Designing a minibinder for a YdhG-like domain

How can a small helical protein grip a surface that mixes aromatic rings, charged side chains and exposed loop backbone? Covering nonpolar groups is generally favorable, but polar groups stripped of water need new partners. This is the problem posed by our target, a YdhG-like domain-containing protein from the Terrabacteria group.

Target sequence: MAEAAGVVNRDGRTHDSEFRDAISTSPAEVQELAIAVRALVYDVYPDTVEVVWPKQRSIGWGVGPKKFTEQFAYLMTFKKHATLGFYNGGELPDPAGLLPEAGGTQVSGTLSMRSLKVTRHEDLDRPELRELIDAAVRHQTTLVNE

Starting binder, 79 residues: MSKRERRRRMLALALKLLNNYPNMTDEDVLSVIDEMGEIDPDALEQFKEPIEQAGIGAALKVAEFYAPMIRELEEDDEQ

Folding the sequences together gives this model.
Amino acid sequence: MAEAAGVVNRDGRTHDSEFRDAISTSPAEVQELAIAVRALVYDVYPDTVEVVWPKQRSIGWGVGPKKFTEQFAYLMTFKKHATLGFYNGGELPDPAGLLPEAGGTQVSGTLSMRSLKVTRHEDLDRPELRELIDAAVRHQTTLVNE
Amino acid sequence: MSKRERRRRMLALALKLLNNYPNMTDEDVLSVIDEMGEIDPDALEQFKEPIEQAGIGAALKVAEFYAPMIRELEEDDEQ
Repeated sequence: MAEAAGVVNRDGRTHDSEFRDAISTSPAEVQELAIAVRALVYDVYPDTVEVVWPKQRSIGWGVGPKKFTEQFAYLMTFKKHATLGFYNGGELPDPAGLLPEAGGTQVSGTLSMRSLKVTRHEDLDRPELRELIDAAVRHQTTLVNE
Repeated sequence: MSKRERRRRMLALALKLLNNYPNMTDEDVLSVIDEMGEIDPDALEQFKEPIEQAGIGAALKVAEFYAPMIRELEEDDEQ
């Protein structure tokens, strides 16, 4: 079986063509937000492994390529925002409250994924967001080493 | 079947898993996964390895990922 839907990129600091293609149907303003999110992820964790799923038009970032065991974050783009998701967001320290509860009012005890909407570049200037990404990387690294 | 109908059916199956998992047998879970694969084979193909590696419990992770993604896609189409 060919690699399912994902294209693995271990050289993301110098190669972004799959990422660019995945976001290309979104408005230019949202594409620029997505590019800025990606830059922040690589700034926090330069060894990030990127996987792009062209059919879903989604991106995953991890300490390795495996979606639920090695990735710490994912991205999708929409008409007015980019969604930055965290596979284990409910387990991360989030003192600034950047991550709303999953589904707002849904059963949170069984759901660990959380996300935030990026609508403006200043959303990415918050030091608490950088801290959250760093926490996600450290958390995922711990899980992989267990 | 339309794109909207496929998404609605897929969301219903994902919510079935999320809301009922503690009371489902392995066969019940596999049946839901089979139905999801009939509706959207490409979606389950990208999660194939997690299910093979982590076993049936990974179905909850698939559902947890898929349900909010579908809701966000539907909301975006309405704008």

Every structure here, and every gain or loss in binding, is computed rather than measured. Each mutant is made by substitution in the baseline, the best binder so far, and compared with it.

Q: How does Glu64Gln + Gln79Asp change binding to the target?

A: It sharply erodes predicted binding. In the baseline, Glu64 hydrogen-bonds to the backbone of target Ser112 and Met113, and the backbone of Gln79 bonds to target Lys79. The mutant cannot be placed reliably. An amide may replace the Glu64 carboxylate poorly, but the two substitutions are not separated.

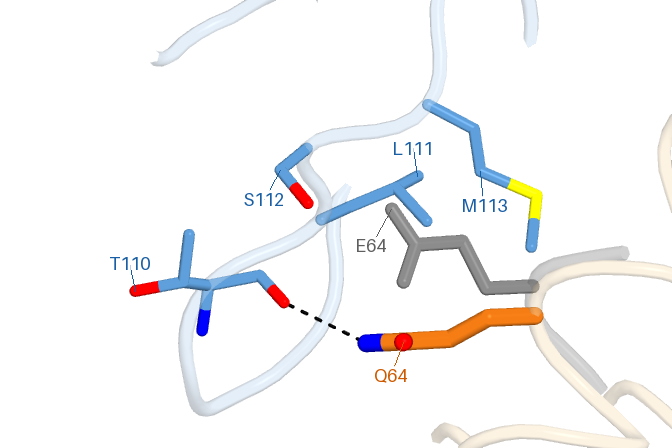
Glu64Gln near target Thr110, Leu111, Ser112 and Met113, with the old side chain gray, the new orange and the target blue. Throughout, dashed lines are the polar contacts of just the one model drawn; only those that persist from model to model count as bonds in the text.

Q: Is the Gln46Asn + Phe65Trp version a better binder than the baseline?

A: Yes, it is predicted to be better, and becomes the baseline. On helix 4, Trp65 keeps phenylalanine's contacts with target Phe68, Tyr74, Tyr87 and Met113 and adds Lys67. On helix 3, Asn46 retains a hydrogen bond to target Lys67 and trades packing against target Gln56 for Phe68. Fuller coverage of this aromatic patch may explain the gain, through either substitution or both.

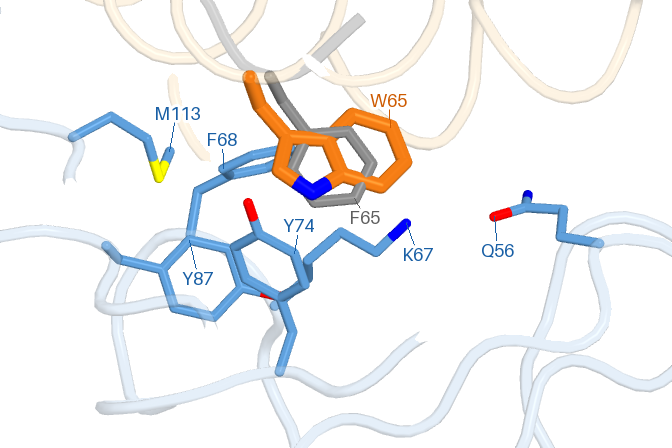
Phe65Trp among target Lys67, Phe68, Tyr74, Tyr87 and Met113.

Q: Might Leu18Phe + Pro50Ser be expected to bind more poorly?

A: Yes, much poorer binding is expected. Leu18 on helix 1 grazes target Val107 and Leu111, while Pro50 on helix 3 rests against target Phe68. No dependable complex emerges for the mutant, so crowding by phenylalanine and loss of proline's packing remain only possibilities.

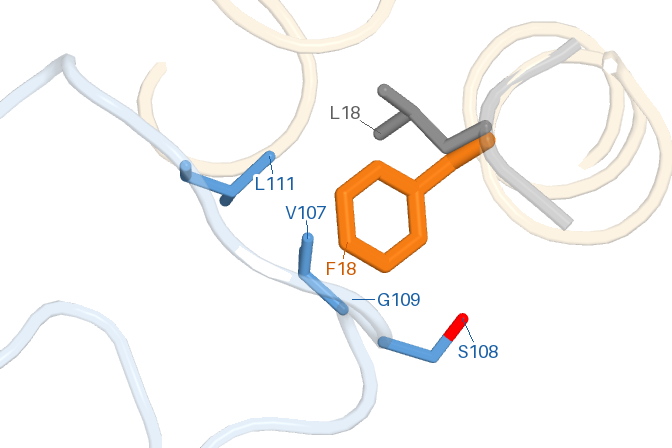
Leu18Phe, overlaid on the baseline pose, near target Val107 and Leu111.

Q: What does Gln53Ala do to binding?

A: It boosts predicted binding and is carried forward. Gln53 on helix 3 lies against target Thr69, which alanine hardly reaches. Binder Glu49 gives up a salt bridge to target Lys66, but gains hydrogen bonds to the backbone of target Lys67 and Phe68 and packs against the latter. The smaller side chain may let Glu49 settle into this loop.

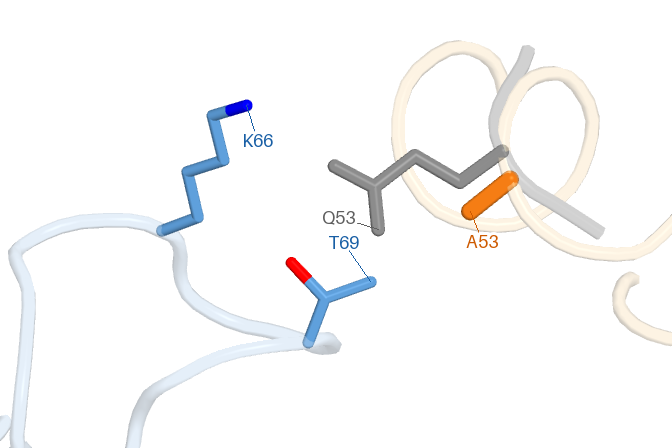
Gln53Ala beside target Lys66 and Thr69.

Q: Does Val62Gly + Tyr66Phe bind better than the baseline?

A: No, it is predicted to be far poorer. On helix 4, glycine loses most of valine's contact with target Phe68, while position 66 has no stable target contact in either form. Binder Glu49 also loses part of its hold on the loop. Either substitution could be responsible.

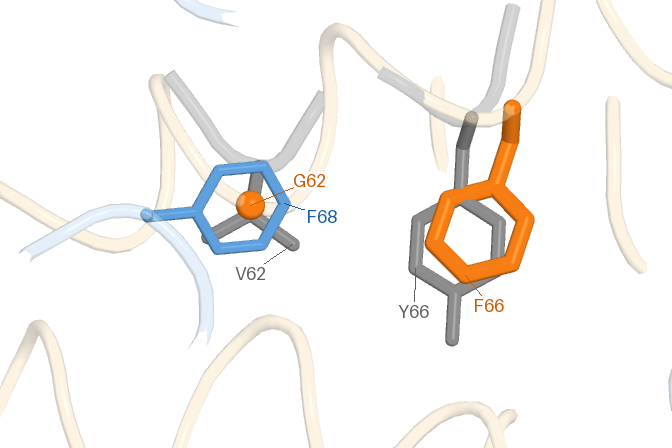
Val62Gly + Tyr66Phe with target Phe68.

Q: Might Glu49Trp weaken binding?

A: Yes, a large loss is expected. Glu49 hydrogen-bonds to the backbone of target Lys67, Phe68 and Thr69, and to the Thr69 side chain. Tryptophan loses all of these and lies against target Ala5 instead. The loop appears to need a compact hydrogen-bond acceptor, which an indole cannot supply.

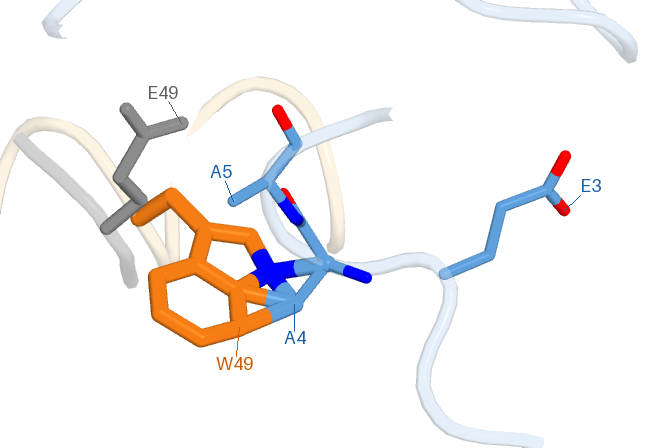
Glu49Trp near target Glu3, Ala4 and Ala5, with the old binder overlaid on the new pose.

Q: How does Leu73Arg affect binding?

A: It erodes predicted binding. Like leucine, this helix 4 arginine packs against target Phe78. It adds a hydrogen bond to the backbone of target Gln56 but brings positive charge close to target Arg57. In this setting, repulsion may outweigh the new bond.

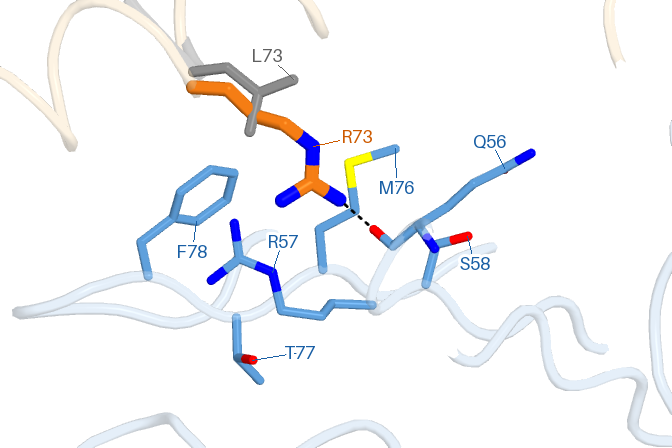
Leu73Arg near target Gln56, Arg57 and Phe78.

Q: Is the Pro50Ala mutant a better binder than the baseline?

A: No, it is modelled as poorer. Both residues pack against target Phe68, so the contacts do not explain the loss. Proline's ring may fit more closely or help shape helix 3.

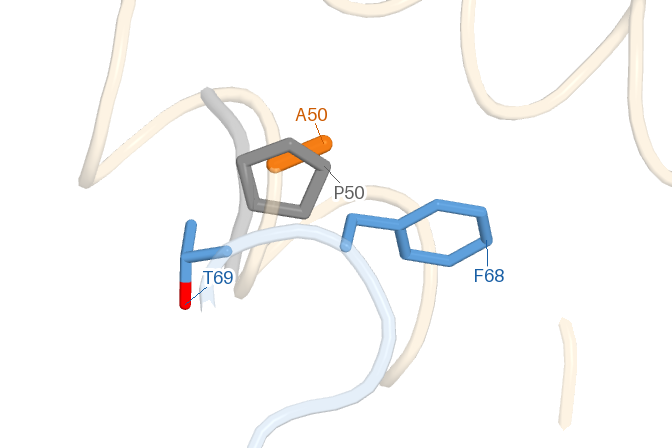
Pro50Ala beside target Phe68 and Thr69.

Q: Would Val62Gly + Leu73Arg be expected to bind more poorly?

A: Yes, far poorer binding is predicted. Arg73 bonds to the backbone of target Gln56, Arg57 and Thr77, but remains near the charge of Arg57. Gly62 scarcely reaches target Phe68, and binder Glu49 loses contact with that residue too. The drop exceeds that of Leu73Arg alone, suggesting that valine's packing or helix support matters.

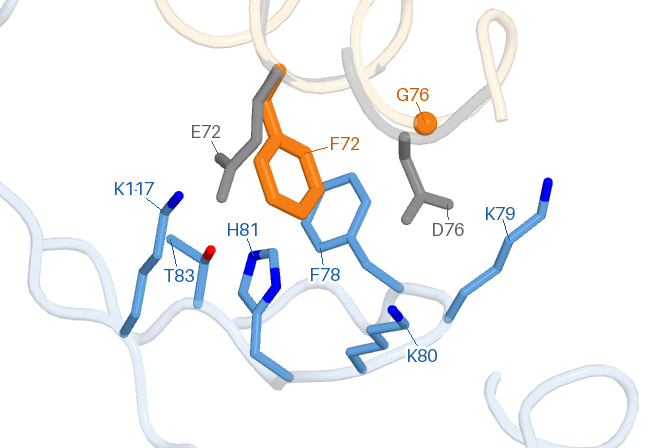
Leu73Arg with target Gln56, Arg57, Thr77 and Phe78.

Q: How does Glu72Phe + Asp76Gly change binding?

A: It greatly weakens predicted binding. On helix 4, Glu72 hydrogen-bonds to target His81 and Thr83, Asp76 bonds to target Lys79, and both lie against target Phe78. The mutant has no trustworthy binding arrangement, plausibly because removing both carboxylates dismantles this polar network.

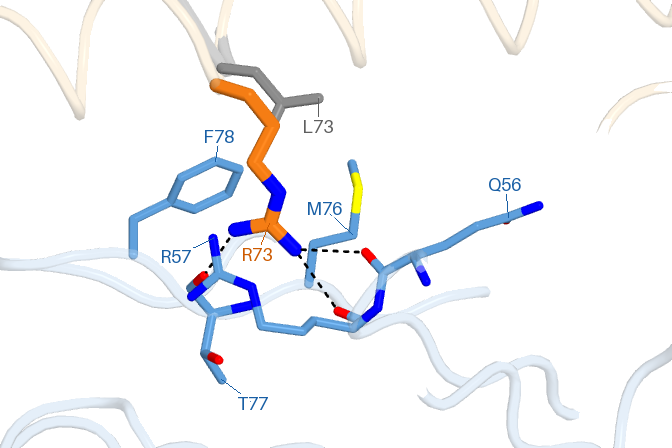
Glu72Phe + Asp76Gly, overlaid on the baseline pose, near target Phe78, Lys79, His81 and Thr83.

Q: Does Asp42Thr + Pro50Ser improve on the baseline?

A: No, its computed binding is far poorer. Asp42 on helix 3 hydrogen-bonds to target Gln56, which threonine only brushes, and Ser50 loses most of proline's contact with target Phe68. Binder Asn46 and Glu49 also lose their bonds to target Lys67. Helix 3 seems to loosen, though neither substitution is isolated.

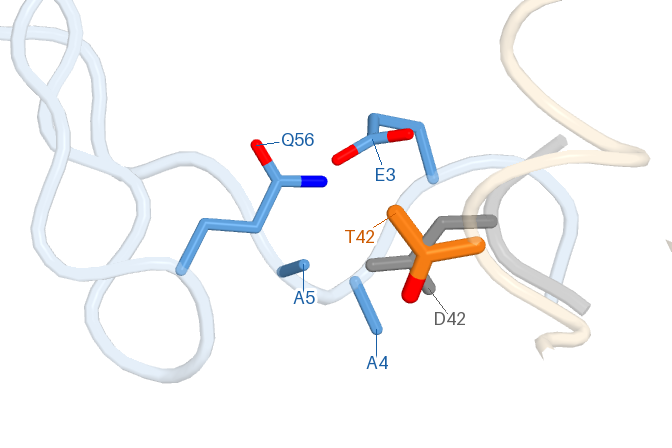
Asp42Thr near target Ala4 and Gln56.

Q: Might Asn19Ile bind more poorly?

A: Yes, much poorer binding is expected. Neither residue at this helix 1 position contacts the target consistently. Yet binder Lys61 loses hydrogen bonds to target Tyr87 and Ser112, and binder Glu49 stops packing against target Phe68. The effect seems indirect, and its cause is unclear.

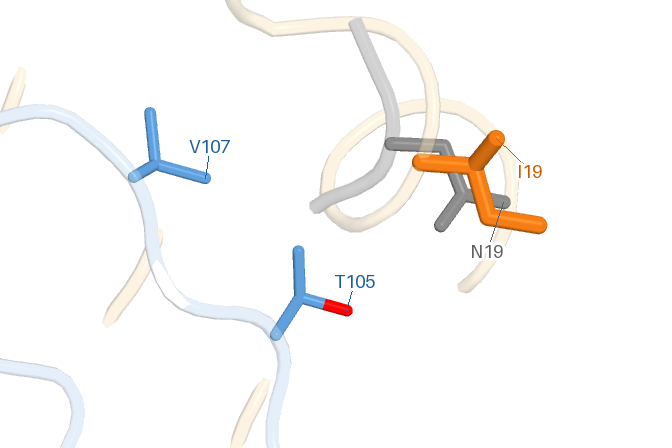
Asn19Ile near target Thr105 and Val107.

Q: What does Ala67Ser + Glu72Arg do to binding?

A: It sharply reduces predicted binding. Binder position 67 makes no lasting target contact either way. Arg72 loses glutamate's bonds to target His81 and Thr83, reaching target Met76 and the Thr77 backbone instead. The binder shifts, and its Glu49 loses loop contacts. Charge reversal is the likelier cause, though it is not tested alone.

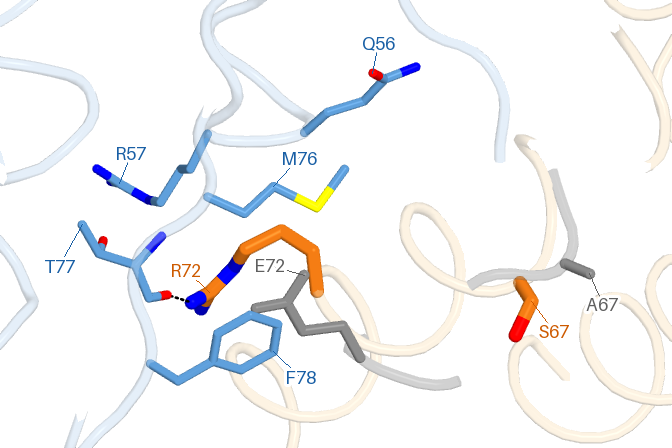
Ala67Ser + Glu72Arg with target Met76, Thr77 and Phe78, the old binder overlaid on the new pose.

Q: Is Tyr66Phe alone better than the baseline?

A: No, it is predicted to be far poorer. Neither ring steadily touches the target, but binder Glu49 loses its bonds to the backbone of target Lys67 and Phe68. The hydroxyl may support the binder's own structure, and its removal could also account for the Val62Gly + Tyr66Phe result.

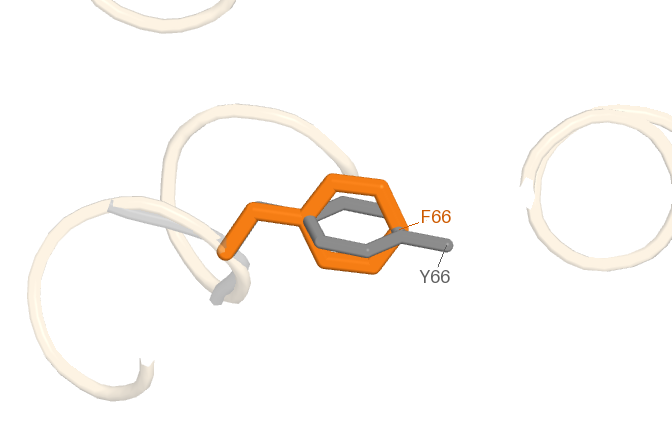
Tyr66Phe, with no target residue close enough to draw.

Q: Could Leu18Phe + Glu72His weaken binding?

A: Yes, a large loss is predicted. In the baseline, Leu18 rests on target Leu111 and Glu72 bonds to target His81 and Thr83. The mutant's placement is uncertain. Extra bulk at the first site, a missing carboxylate at the second, or both may be responsible.

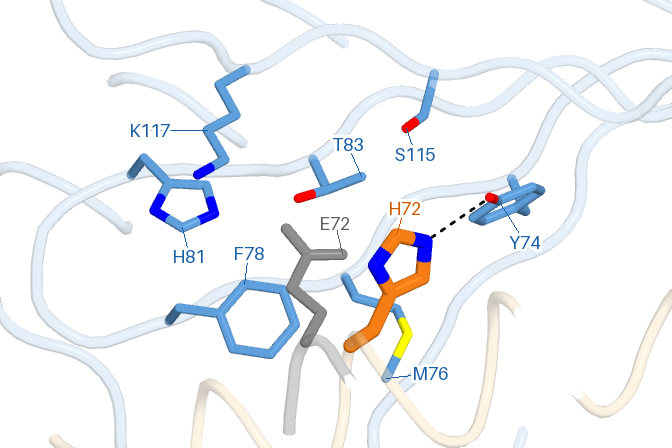
Glu72His near target Phe78, His81 and Thr83.

Q: How does Glu49Ser + Arg71Lys affect binding?

A: It strongly erodes predicted binding. Ser49 keeps none of glutamate's contacts with the target loop from Lys66 to Thr69, while Lys71 loses only a glancing contact with target Thr105. Serine is probably too short to reach the loop, although a contribution from Lys71 cannot be excluded.

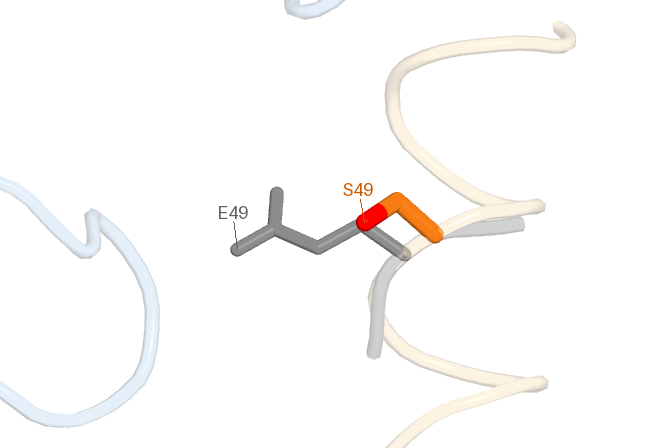
Glu49Ser, with the old binder overlaid on the new pose and no target residue close enough to draw.

Q: Does Ala53Ser + Trp65Phe make a better binder?

A: No, it is modelled as poorer. Phe65 still meets the aromatic patch but loses target Lys67, and Ser53 loses alanine's faint contact with target Thr69. Binder Asn46 and Glu49 lose hydrogen bonds to that loop. This fits a preference for tryptophan without isolating it.

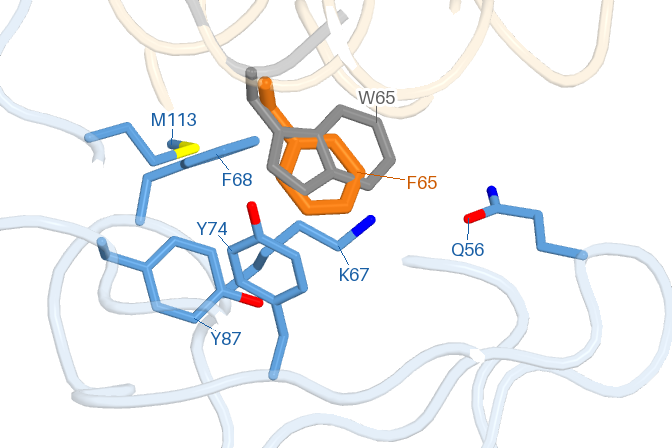
Trp65Phe among target Lys67, Phe68, Tyr74, Tyr87 and Met113.

Q: Might Pro68Asn + Leu73Arg be expected to bind more poorly?

A: No, it is predicted to bind better, and becomes the baseline. Asn68 brushes target Met113, whereas proline has no stable contact. Arg73 keeps target Phe78 and adds Met76 and a bond to the Gln56 backbone, still near Arg57. Since Leu73Arg alone hurts, Pro68Asn makes the difference in this pairing, perhaps because removing proline relaxes helix 4 and seats arginine better.

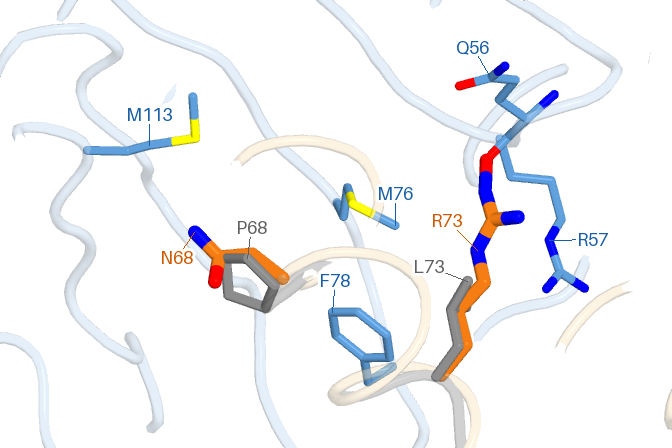
Pro68Asn + Leu73Arg with target Gln56, Arg57, Met76, Phe78 and Met113.

Q: How does Tyr21Lys + Asp77Asn change binding?

A: It erodes predicted binding. The backbone of binder loop residue Tyr21 bonds to target Ser108, a contact lost with lysine. Binder position 77 only grazes target Lys79 either way. Binder Trp65 also loses target Tyr74, and binder Asp42 approaches the like charge of target Glu3. Neither substitution can be singled out.

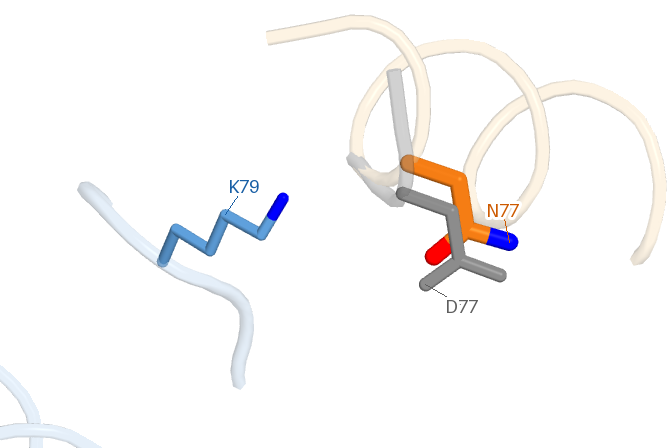
Asp77Asn beside target Lys79.

The best design carries Gln46Asn + Gln53Ala + Phe65Trp + Pro68Asn + Leu73Arg. It is predicted to bind far better than the starting binder, with a confidently modelled interface.

Final sequence: MSKRERRRRMLALALKLLNNYPNMTDEDVLSVIDEMGEIDPDALENFKEPIEAAGIGAALKVAEWYANMIREREEDDEQ

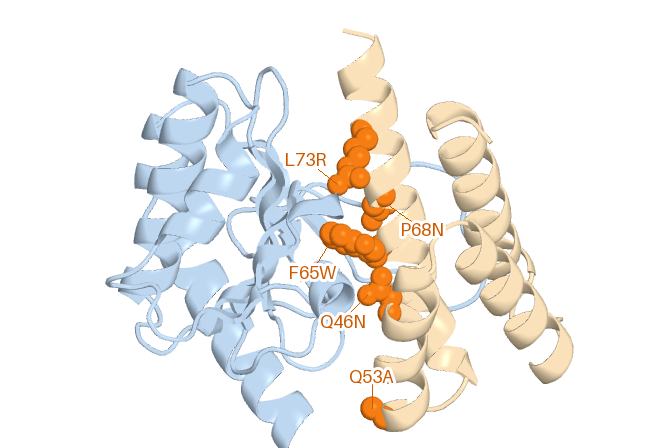
The final complex, with the target pale blue, the binder pale orange and side chains that differ from the start as orange spheres.

The predictions favor a binder that surrounds target Phe68 with nonpolar side chains: Pro50, Val62 and a large aromatic at position 65. They also favor carboxylates where the target offers hydrogen bonds, most clearly Glu49 against the target backbone from Lys67 to Thr69, helped by a small alanine at binder position 53. Paired substitutions suggest similar roles for Glu64 at target Ser112 and Met113, Glu72 at target His81 and Thr83, and Asp76 at target Lys79. Binder Arg73 is favored only alongside Pro68Asn.

The predictions argue against replacing those carboxylates, trimming the side chains around target Phe68 and, less certainly, enlarging binder Leu18. They also favor keeping binder Asn19 and Tyr66, where substitutions disturb the modelled interface even though neither residue steadily touches the target.